# Nanobody design against an HTH hxlR-type domain-containing protein

The binder covers a protruding, largely hydrophobic loop of the target, the strands on either side of it, and an adjacent helical patch bearing arginine. The target is an HTH hxlR-type domain-containing protein from Actinomycetes, and the binder is a nanobody. All structures and binding outcomes here come from computation, not experiment.

Target sequence: MKEPLAADMFAGCAHVTPPIRIGDKWTAKIIRCLEAGPRRFSELRVPLIGVTPKVLTETLRAMERDGLVTRTVHAEIPLRVEYELTALGRTLLEPMAACCAWTAAHLPDLLAARDLYEGAADQ

Starting nanobody, numbered sequentially rather than by an antibody scheme: QVQLQESGGGLVQAGGSLRLSCAASGNIDSIIIMGWYRQAPGKERELVASILNTGTTYYADSVKGRFTISRDNAKNTVYLQMNSLKPEDTAVYYCAAQAVEDPEDADDDDALKKYWGQGTQVTVSS

Predicted complex (target, then binder):
């Protein structure tokens, strides 16, 4: 028989809320885009199919607020604004790679389960 | 929808000084950076100095310590003070600006629009 769950099983996590929005559609992809070094806004849009400039701006600002990226403005003409992972931001590369690996391995099973559920609900 | 008008060019002896002015008109609130390019005969156009709407400046290595860019927000005018002029500073100087309609798009390099002045000749004689 399995043991009962302890009422205090999360007591040690009292100060830990999810510190970032890892489930955000774009954050994990942006972290991966920045692995090799700084990128401009337009460079990030290349692999981020379907992102709007507004959503990309909002996501980058949130990442900057959380200390995951540094925004550098080079006062040149044409203006050059670049984003780069901070040391903290680089610590997320491994967790994000693990999430991507899980998805690559298990998405067909997840989609098959969804199809069965929707098919059963329709019946 | 931004217009730029340069003034202040001319002929000056080596070691002398000139002050270039660039007055902006039209949708001036959309401007995020202004600056100066120059093009000498037979050379590529090069960025000389620029100033962000926040006050941050850039200078090309060839002019550092001799040129100063500044802005008078009341007059919507950017100045280039050129001191200790050398014959190799001889060029057509162009005022340039970039603007964006929505300030939230300022980081989007595809949203920036460039504007140029007509150019003003600076000639430094030996």
């Amino acid at each position: 028989m399995k043991e009962p769950l302890a009422a205090d099983m999360f007591a040690g996590c009292a100060h830990v809320t999810p510190p970032i929005r890892i489930g955000d559609k774009w954050t994990a992809k942006i972290i991966r885009c920045l692995e090799a070094g700084p990128r401009r806004f337009s460079e990030l849009r290349v692999p981020l199919i379907g992102v709007t400039p507004k959503v990309l701006t909002e996501t980058l600002r949130a990442m900057e607020r959380d200390g995951l990226v540094t925004r550098t403005v080079h006062a040149e003409i044409p203006l050059r604004v670049e984003y780069e992972l901070t040391a903290l931001g680089r610590t997320l590369l491994e967790p994000m790679a693990a999430c991507c690996a899980w998805t690559a391995a298990h998405l067909p099973d997840l989609l098959a389960a969804r199809d069965l559920y929707e098919g059963a609900a329709d019946q | 929808q931004v217009q730029l008008q340069e003034s202040g060019g001319g002929l000056v002896q080596a070691g002398g000084s000139l002050r270039l002015s660039c007055a902006a008109s039209g949708n001036i609130d959309s401007i995020i950076i202004m600056g100066w390019y120059r093009q000498a005969p037979g050379k590529e156009r090069e960025l000389v100095a620029s100033i962000l709407n926040t006050g941050t400046t850039y200078y090309a290595d060839s002019v550092k310590g001799r040129f100063t860019i500044s802005r008078d927000n009341a007059k919507n005018t950017v100045y280039l003070q050129m001191n200790s002029l050398k014959p190799e500073d001889t060029a057509v100087y162009y005022c340039a600006a970039q603007a964006v309609e929505d300030p939230e798009d300022a980081d989007d390099d595809d949203a920036l629009k460039k504007y140029w002045g007509q150019g003003t000749q600076v000639t430094v004689s030996s």

At the start, binder I33, Y37, L47, S50, A96 and Q98 surround I77 in the target loop, while the CDR3 aspartates D107, D108 and D109 reach target R71, R45 and S42, respectively. All mutations are in the binder, and each variant is built on and compared with the running best.

Variant 1. D to K at position 107 is predicted to weaken binding greatly. The aspartate forms a salt bridge with target R71 and a hydrogen bond with Y83. Lysine yields no reliable pose, plausibly because it brings a positive charge up to the arginine.

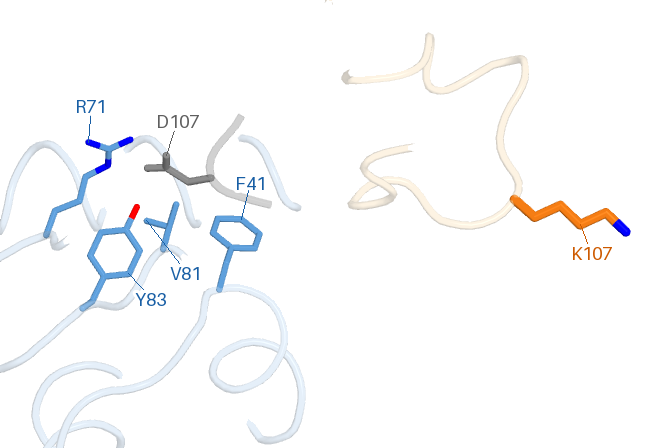
D to K at position 107, overlaid on the earlier pose, with the old side chain gray, the new one orange and target F41, R71, V81 and Y83 blue. Dashes in these pictures mark polar contacts in a single prediction; a bond that most other predictions lack is treated as absent in the text.

Variant 2. E to L at position 104 with D to N at position 109 ranks far worse. In CDR3, E104 only grazes target T57 and R61, while D109 hydrogen-bonds to target S42. The variant cannot be placed with confidence, and losing negative charge near a basic surface may contribute.

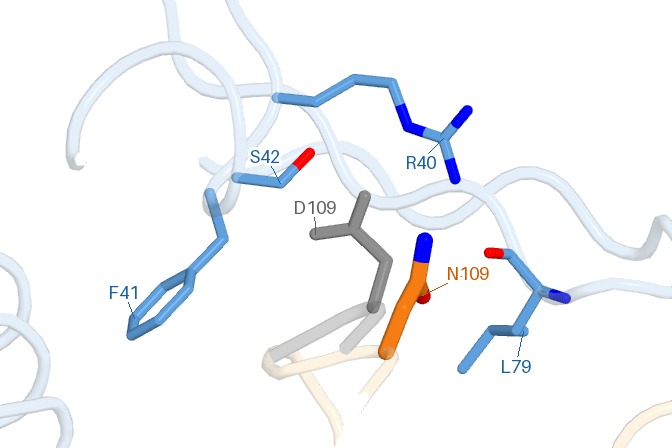
D to N at position 109, with target R40, F41, S42 and L79.

Variant 3. I to Y at position 33 with G to R at position 35 scores far below the running best. In CDR1, I33 rests on target A75, E76 and I77, and G35 lies just beside that isoleucine. No dependable pose emerges, perhaps because the larger side chains crowd the target loop.

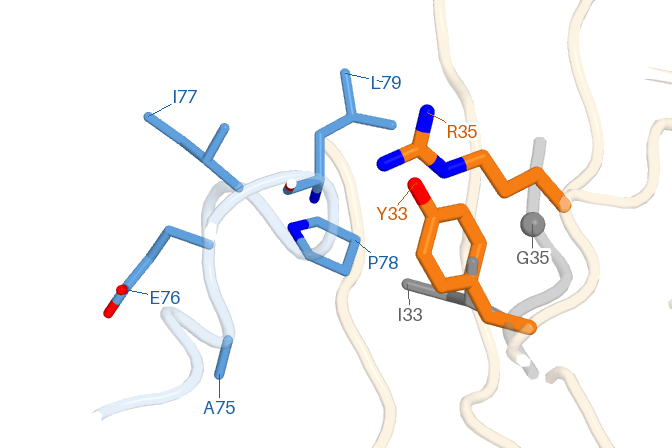
I to Y at position 33 and G to R at position 35, with target A75 through L79.

Variant 4. D to Y at position 110 comes out behind in the prediction. This CDR3 aspartate skims target S42 and R45, whereas tyrosine packs against S42. The added contact may not repay the loss of charge near arginine.

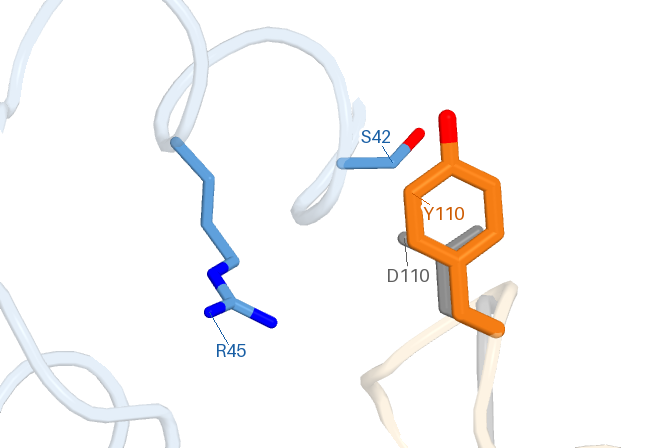
D to Y at position 110, with target S42 and R45.

Variant 5. D to Y at position 107 with K to I at position 114 is predicted to strengthen binding, and both are carried forward. Y107 gives up the salt bridge but lies against target F41, T57, L60, R61, R71 and Y83, hydrogen-bonding to E64 and, through its backbone, to Y83. Also in CDR3, I114 packs against target I77 and P78, where lysine only brushed P78. Binder D108 loses its salt bridge to target R45. Extra buried surface probably outweighs the lost charge pairs, though neither mutation can be credited alone.

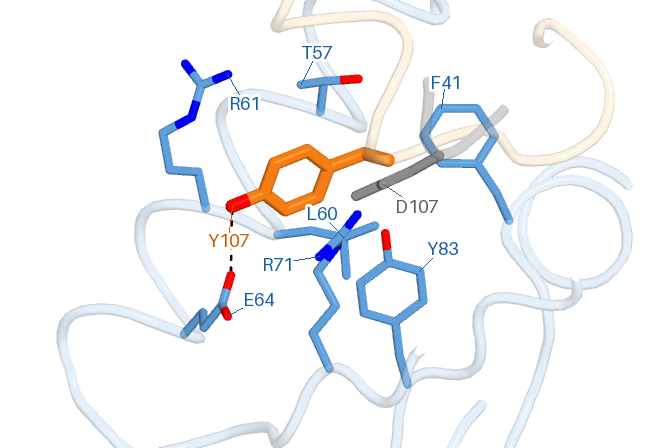
D to Y at position 107, with target F41, T57, L60, R61, E64, R71 and Y83.

Variant 6. With Q to V at position 98 and D to E at position 108, predicted binding is much weaker. In CDR3, Q98 contacts target P78 and L79 and hydrogen-bonds to the L79 backbone, while D108 leans on target F41. Valine's side chain cannot make that bond, but the uncertain pose leaves the cause open.

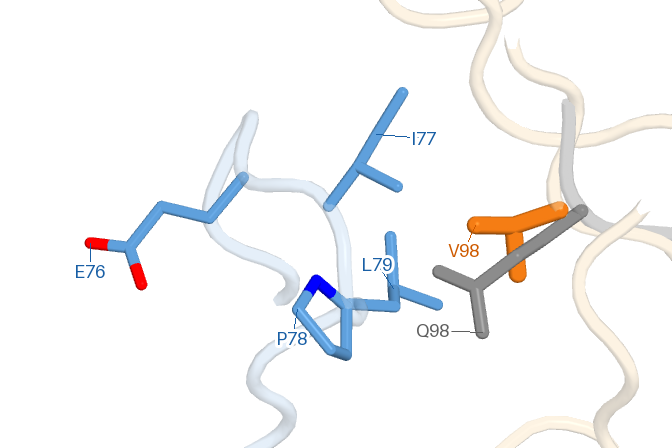
Q to V at position 98, overlaid on the earlier pose, with target E76 through L79.

Variant 7. E to N at position 104 with D to L at position 105 ranks better and becomes the running best. N104 keeps the backbone hydrogen bond to target T57, contacts K54 and removes a negative charge near target E58. L105 reaches target P53, where aspartate had no lasting partner. Both reduced repulsion and new hydrophobic contact may help.

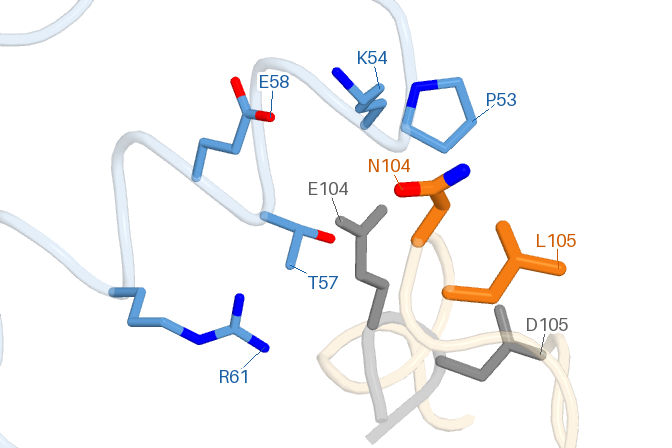
E to N at position 104 and D to L at position 105, with target P53, K54, T57 and E58.

Variant 8. I to L at position 33 with N to R at position 104 comes out far behind in the prediction. I33 fits against target A75, E76, I77 and L79, and N104 against target K54. The variant has no trustworthy pose. Leucine's different branching, or arginine's charge beside the lysine, could be responsible.

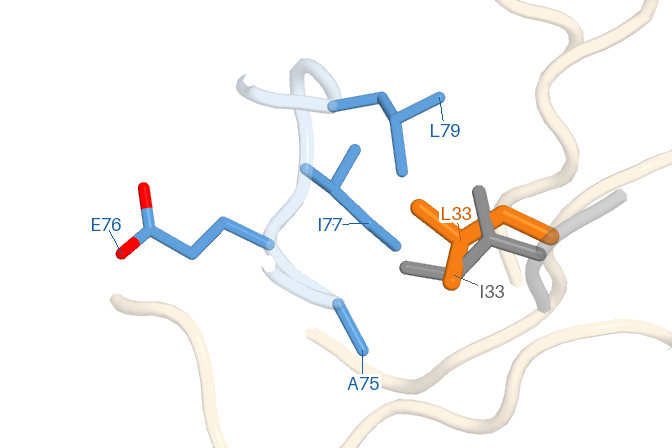
I to L at position 33, with target A75, E76, I77 and L79.

Variant 9. N to E at position 104 with Y to D at position 107 scores far below the running best. D107 recovers its salt bridge with target R71 but lacks tyrosine's reach across the helices, and E104 hardly meets the target. Binder D108 also pairs with target R45 again, suggesting that salt bridges do not replace the lost packing.

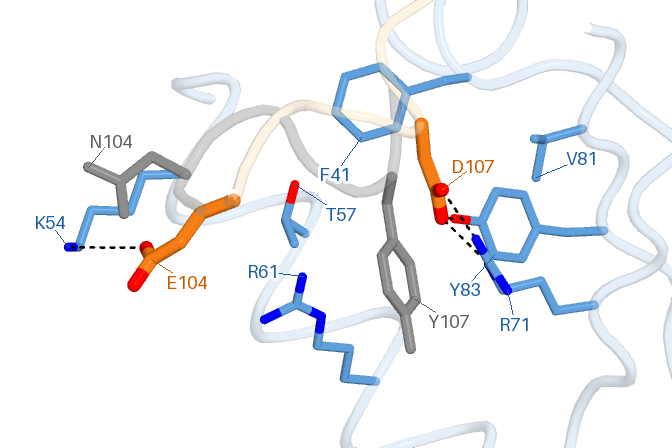
Y to D at position 107 and N to E at position 104, with target K54, T57, R61, R71 and Y83.

Variant 10. Y to D at position 58 with D to L at position 110 is predicted to weaken binding sharply. Y58 in CDR2 covers target A75, and D110 by now forms a salt bridge with target R40 and a hydrogen bond with S42. Neither replacement seems suited to those roles, and the pose is unresolved.

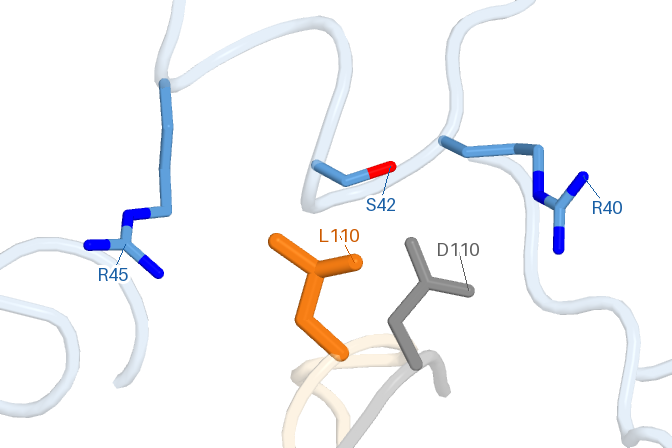
D to L at position 110, with target R40, S42 and R45.

Variant 11. N to E at position 104 with Y to P at position 107 ranks far worse. Proline touches target L79 instead of the helices, and it lacks both tyrosine's hydroxyl and a backbone NH. E104 loses the hydrogen bond to target T57, so both mutations may cost something.

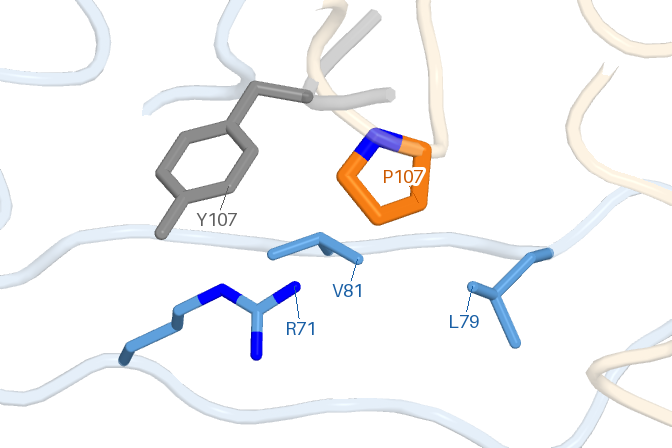
Y to P at position 107, with the old binder overlaid on the new pose beside target R71, L79 and V81.

Variant 12. With G to V at position 35 and L to P at position 52, predicted binding is far weaker. L52 in CDR2 lies on target V73 and A75, whereas proline merely grazes R71. The binder shifts, V35 meets target L79, and binder I33 leaves target A75 and E76. Either mutation could distort the surface that holds the loop.

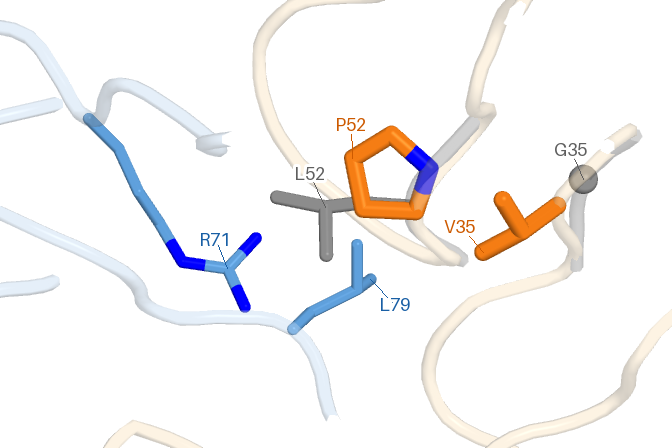
L to P at position 52 and G to V at position 35, with the old binder overlaid on the new pose beside target R71 and L79.

Variant 13. N to D at position 104 with Y to D at position 107 falls far behind in the prediction. D104 keeps the backbone bond to target T57, and D107 forms salt bridges with target R61 and R71. Even this charge pairing appears a poor substitute for the aromatic ring.

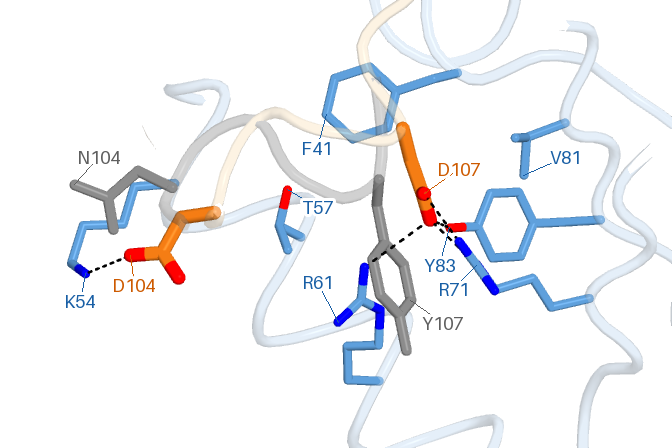
Y to D at position 107 and N to D at position 104, with target T57, R61, R71 and Y83.

Variant 14. G to V at position 35 with L to E at position 112 ranks much worse. V35 presses on target I77 in a shifted pose, and binder I33, Y37 and S50 lose their packing against it. E112 in CDR3 loses leucine's faint contact with target L79. Valine may occupy room that the loop needs.

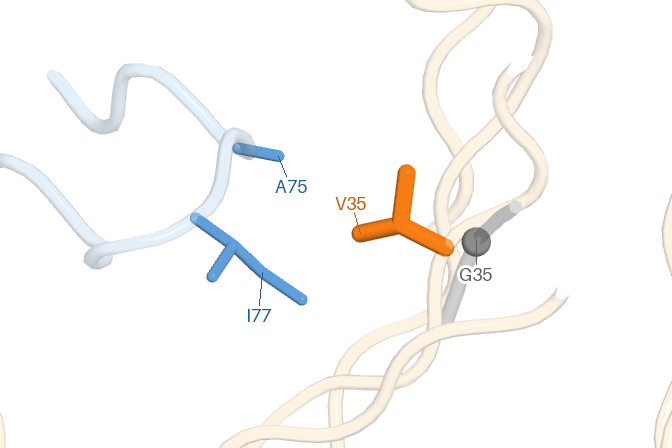
G to V at position 35, with target A75 and I77.

Variant 15. Y to D at position 107 with D to E at position 109 is predicted to weaken binding greatly. D107 pairs with target R61 and R71 but gives up T57, L60 and E64. E109 keeps aspartate's salt bridge to target R40, yet loses its packing on R80 and V81 and its bond to the V81 backbone, possibly through excess length.

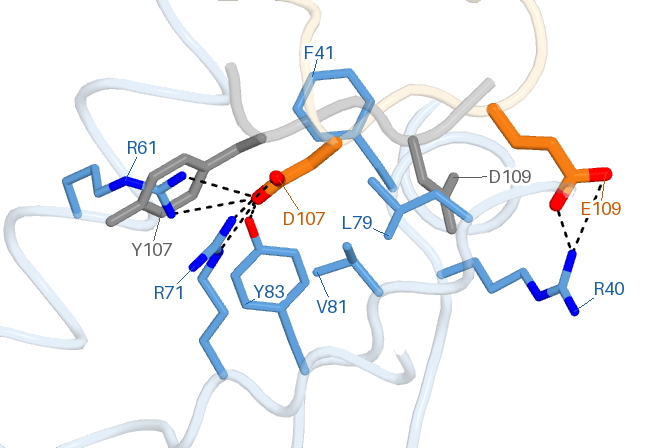
Y to D at position 107 and D to E at position 109, with target R40, R61, R71 and V81.

Variant 16. L to Y at position 112 scores above the running best and is kept. Tyrosine settles against target L79, which leucine scarcely reached, so the larger ring probably fills a gap. Binder L47 and Q98 regain packing on target I77 as binder S50 loses it, and binder L52 adds target H74.

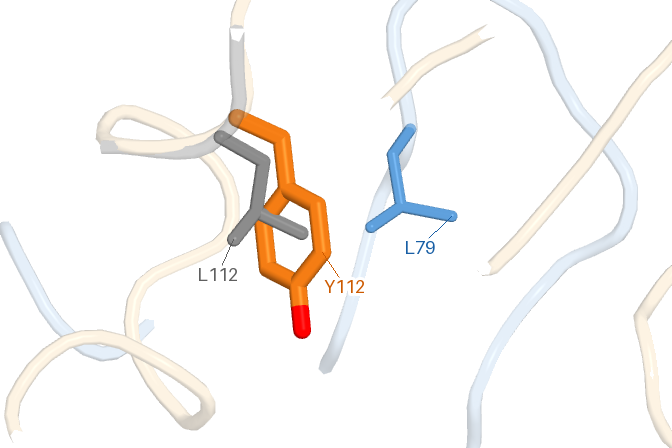
L to Y at position 112, with target L79.

Variant 17. With N to W at position 104 and Y to E at position 107, predicted binding is much weaker. W104 spreads over target K54, T57 and E58, but E107 holds only target R71 and Y83. An aromatic ring at 104 apparently does not compensate for removing the one at 107.

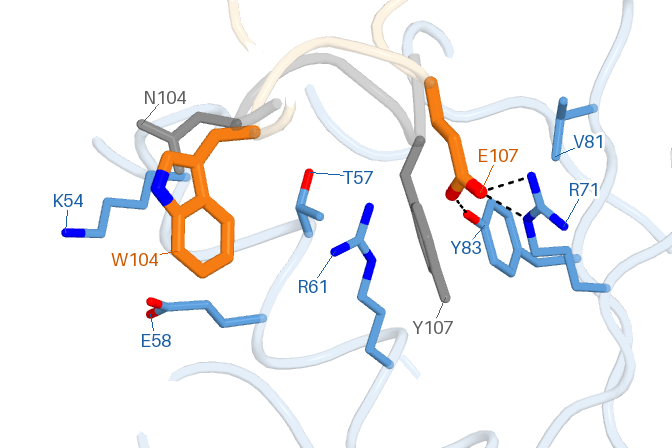
Y to E at position 107 and N to W at position 104, with target K54, T57, E58, R71 and Y83.

Variant 18. L to P at position 105 with D to I at position 109 scores far below the running best. P105 loses touch with target P53. I109 stays against target L79 and V81 but cannot form the salt bridge to R40 or the hydrogen bond to the V81 backbone. Either loss may matter.

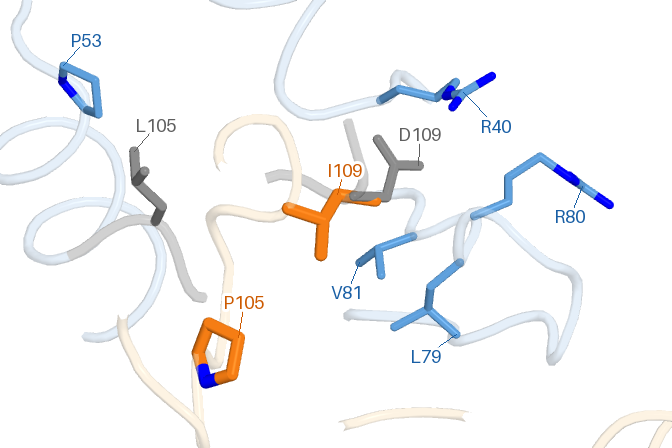
D to I at position 109 and L to P at position 105, with target R40, P53, L79 and V81.

The best design overall is variant 16, which ranks far better than the start and has a confidently predicted interface. It carries the new residues N104, L105, Y107, Y112 and I114.

Final sequence: QVQLQESGGGLVQAGGSLRLSCAASGNIDSIIIMGWYRQAPGKERELVASILNTGTTYYADSVKGRFTISRDNAKNTVYLQMNSLKPEDTAVYYCAAQAVEDPNLAYDDDAYKIYWGQGTQVTVSS

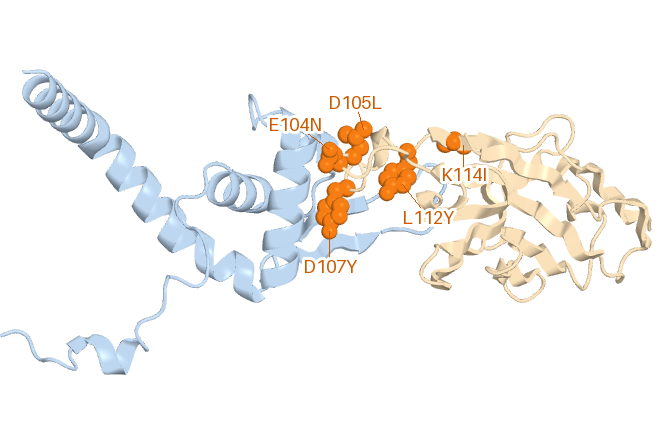
The final complex, with the target pale blue, the binder pale orange and side chains that differ from the start as orange spheres.

The predictions favor a close, mostly hydrophobic fit around the target loop from A75 to L79. Binder I32, I33, L47, L52, Y58, A96, Y112 and I114 supply the packing, while Y37, S50 and Q98 hydrogen-bond to the loop's backbone and G35 appears to leave it room. Only tyrosine at 112 is isolated as a gain on its own.

Toward the target's helices, the predictions favor binder tyrosine at 107, a neutral polar residue at 104 and leucine at 105, with aspartates at 109 and 110 facing target R40. They disfavor bulk at 35, proline at 52, 105 or 107, hydrophobic replacements at 109 or 110, and a charged residue at 107 even when it forms salt bridges. Most of these cautions are inferred from paired mutations.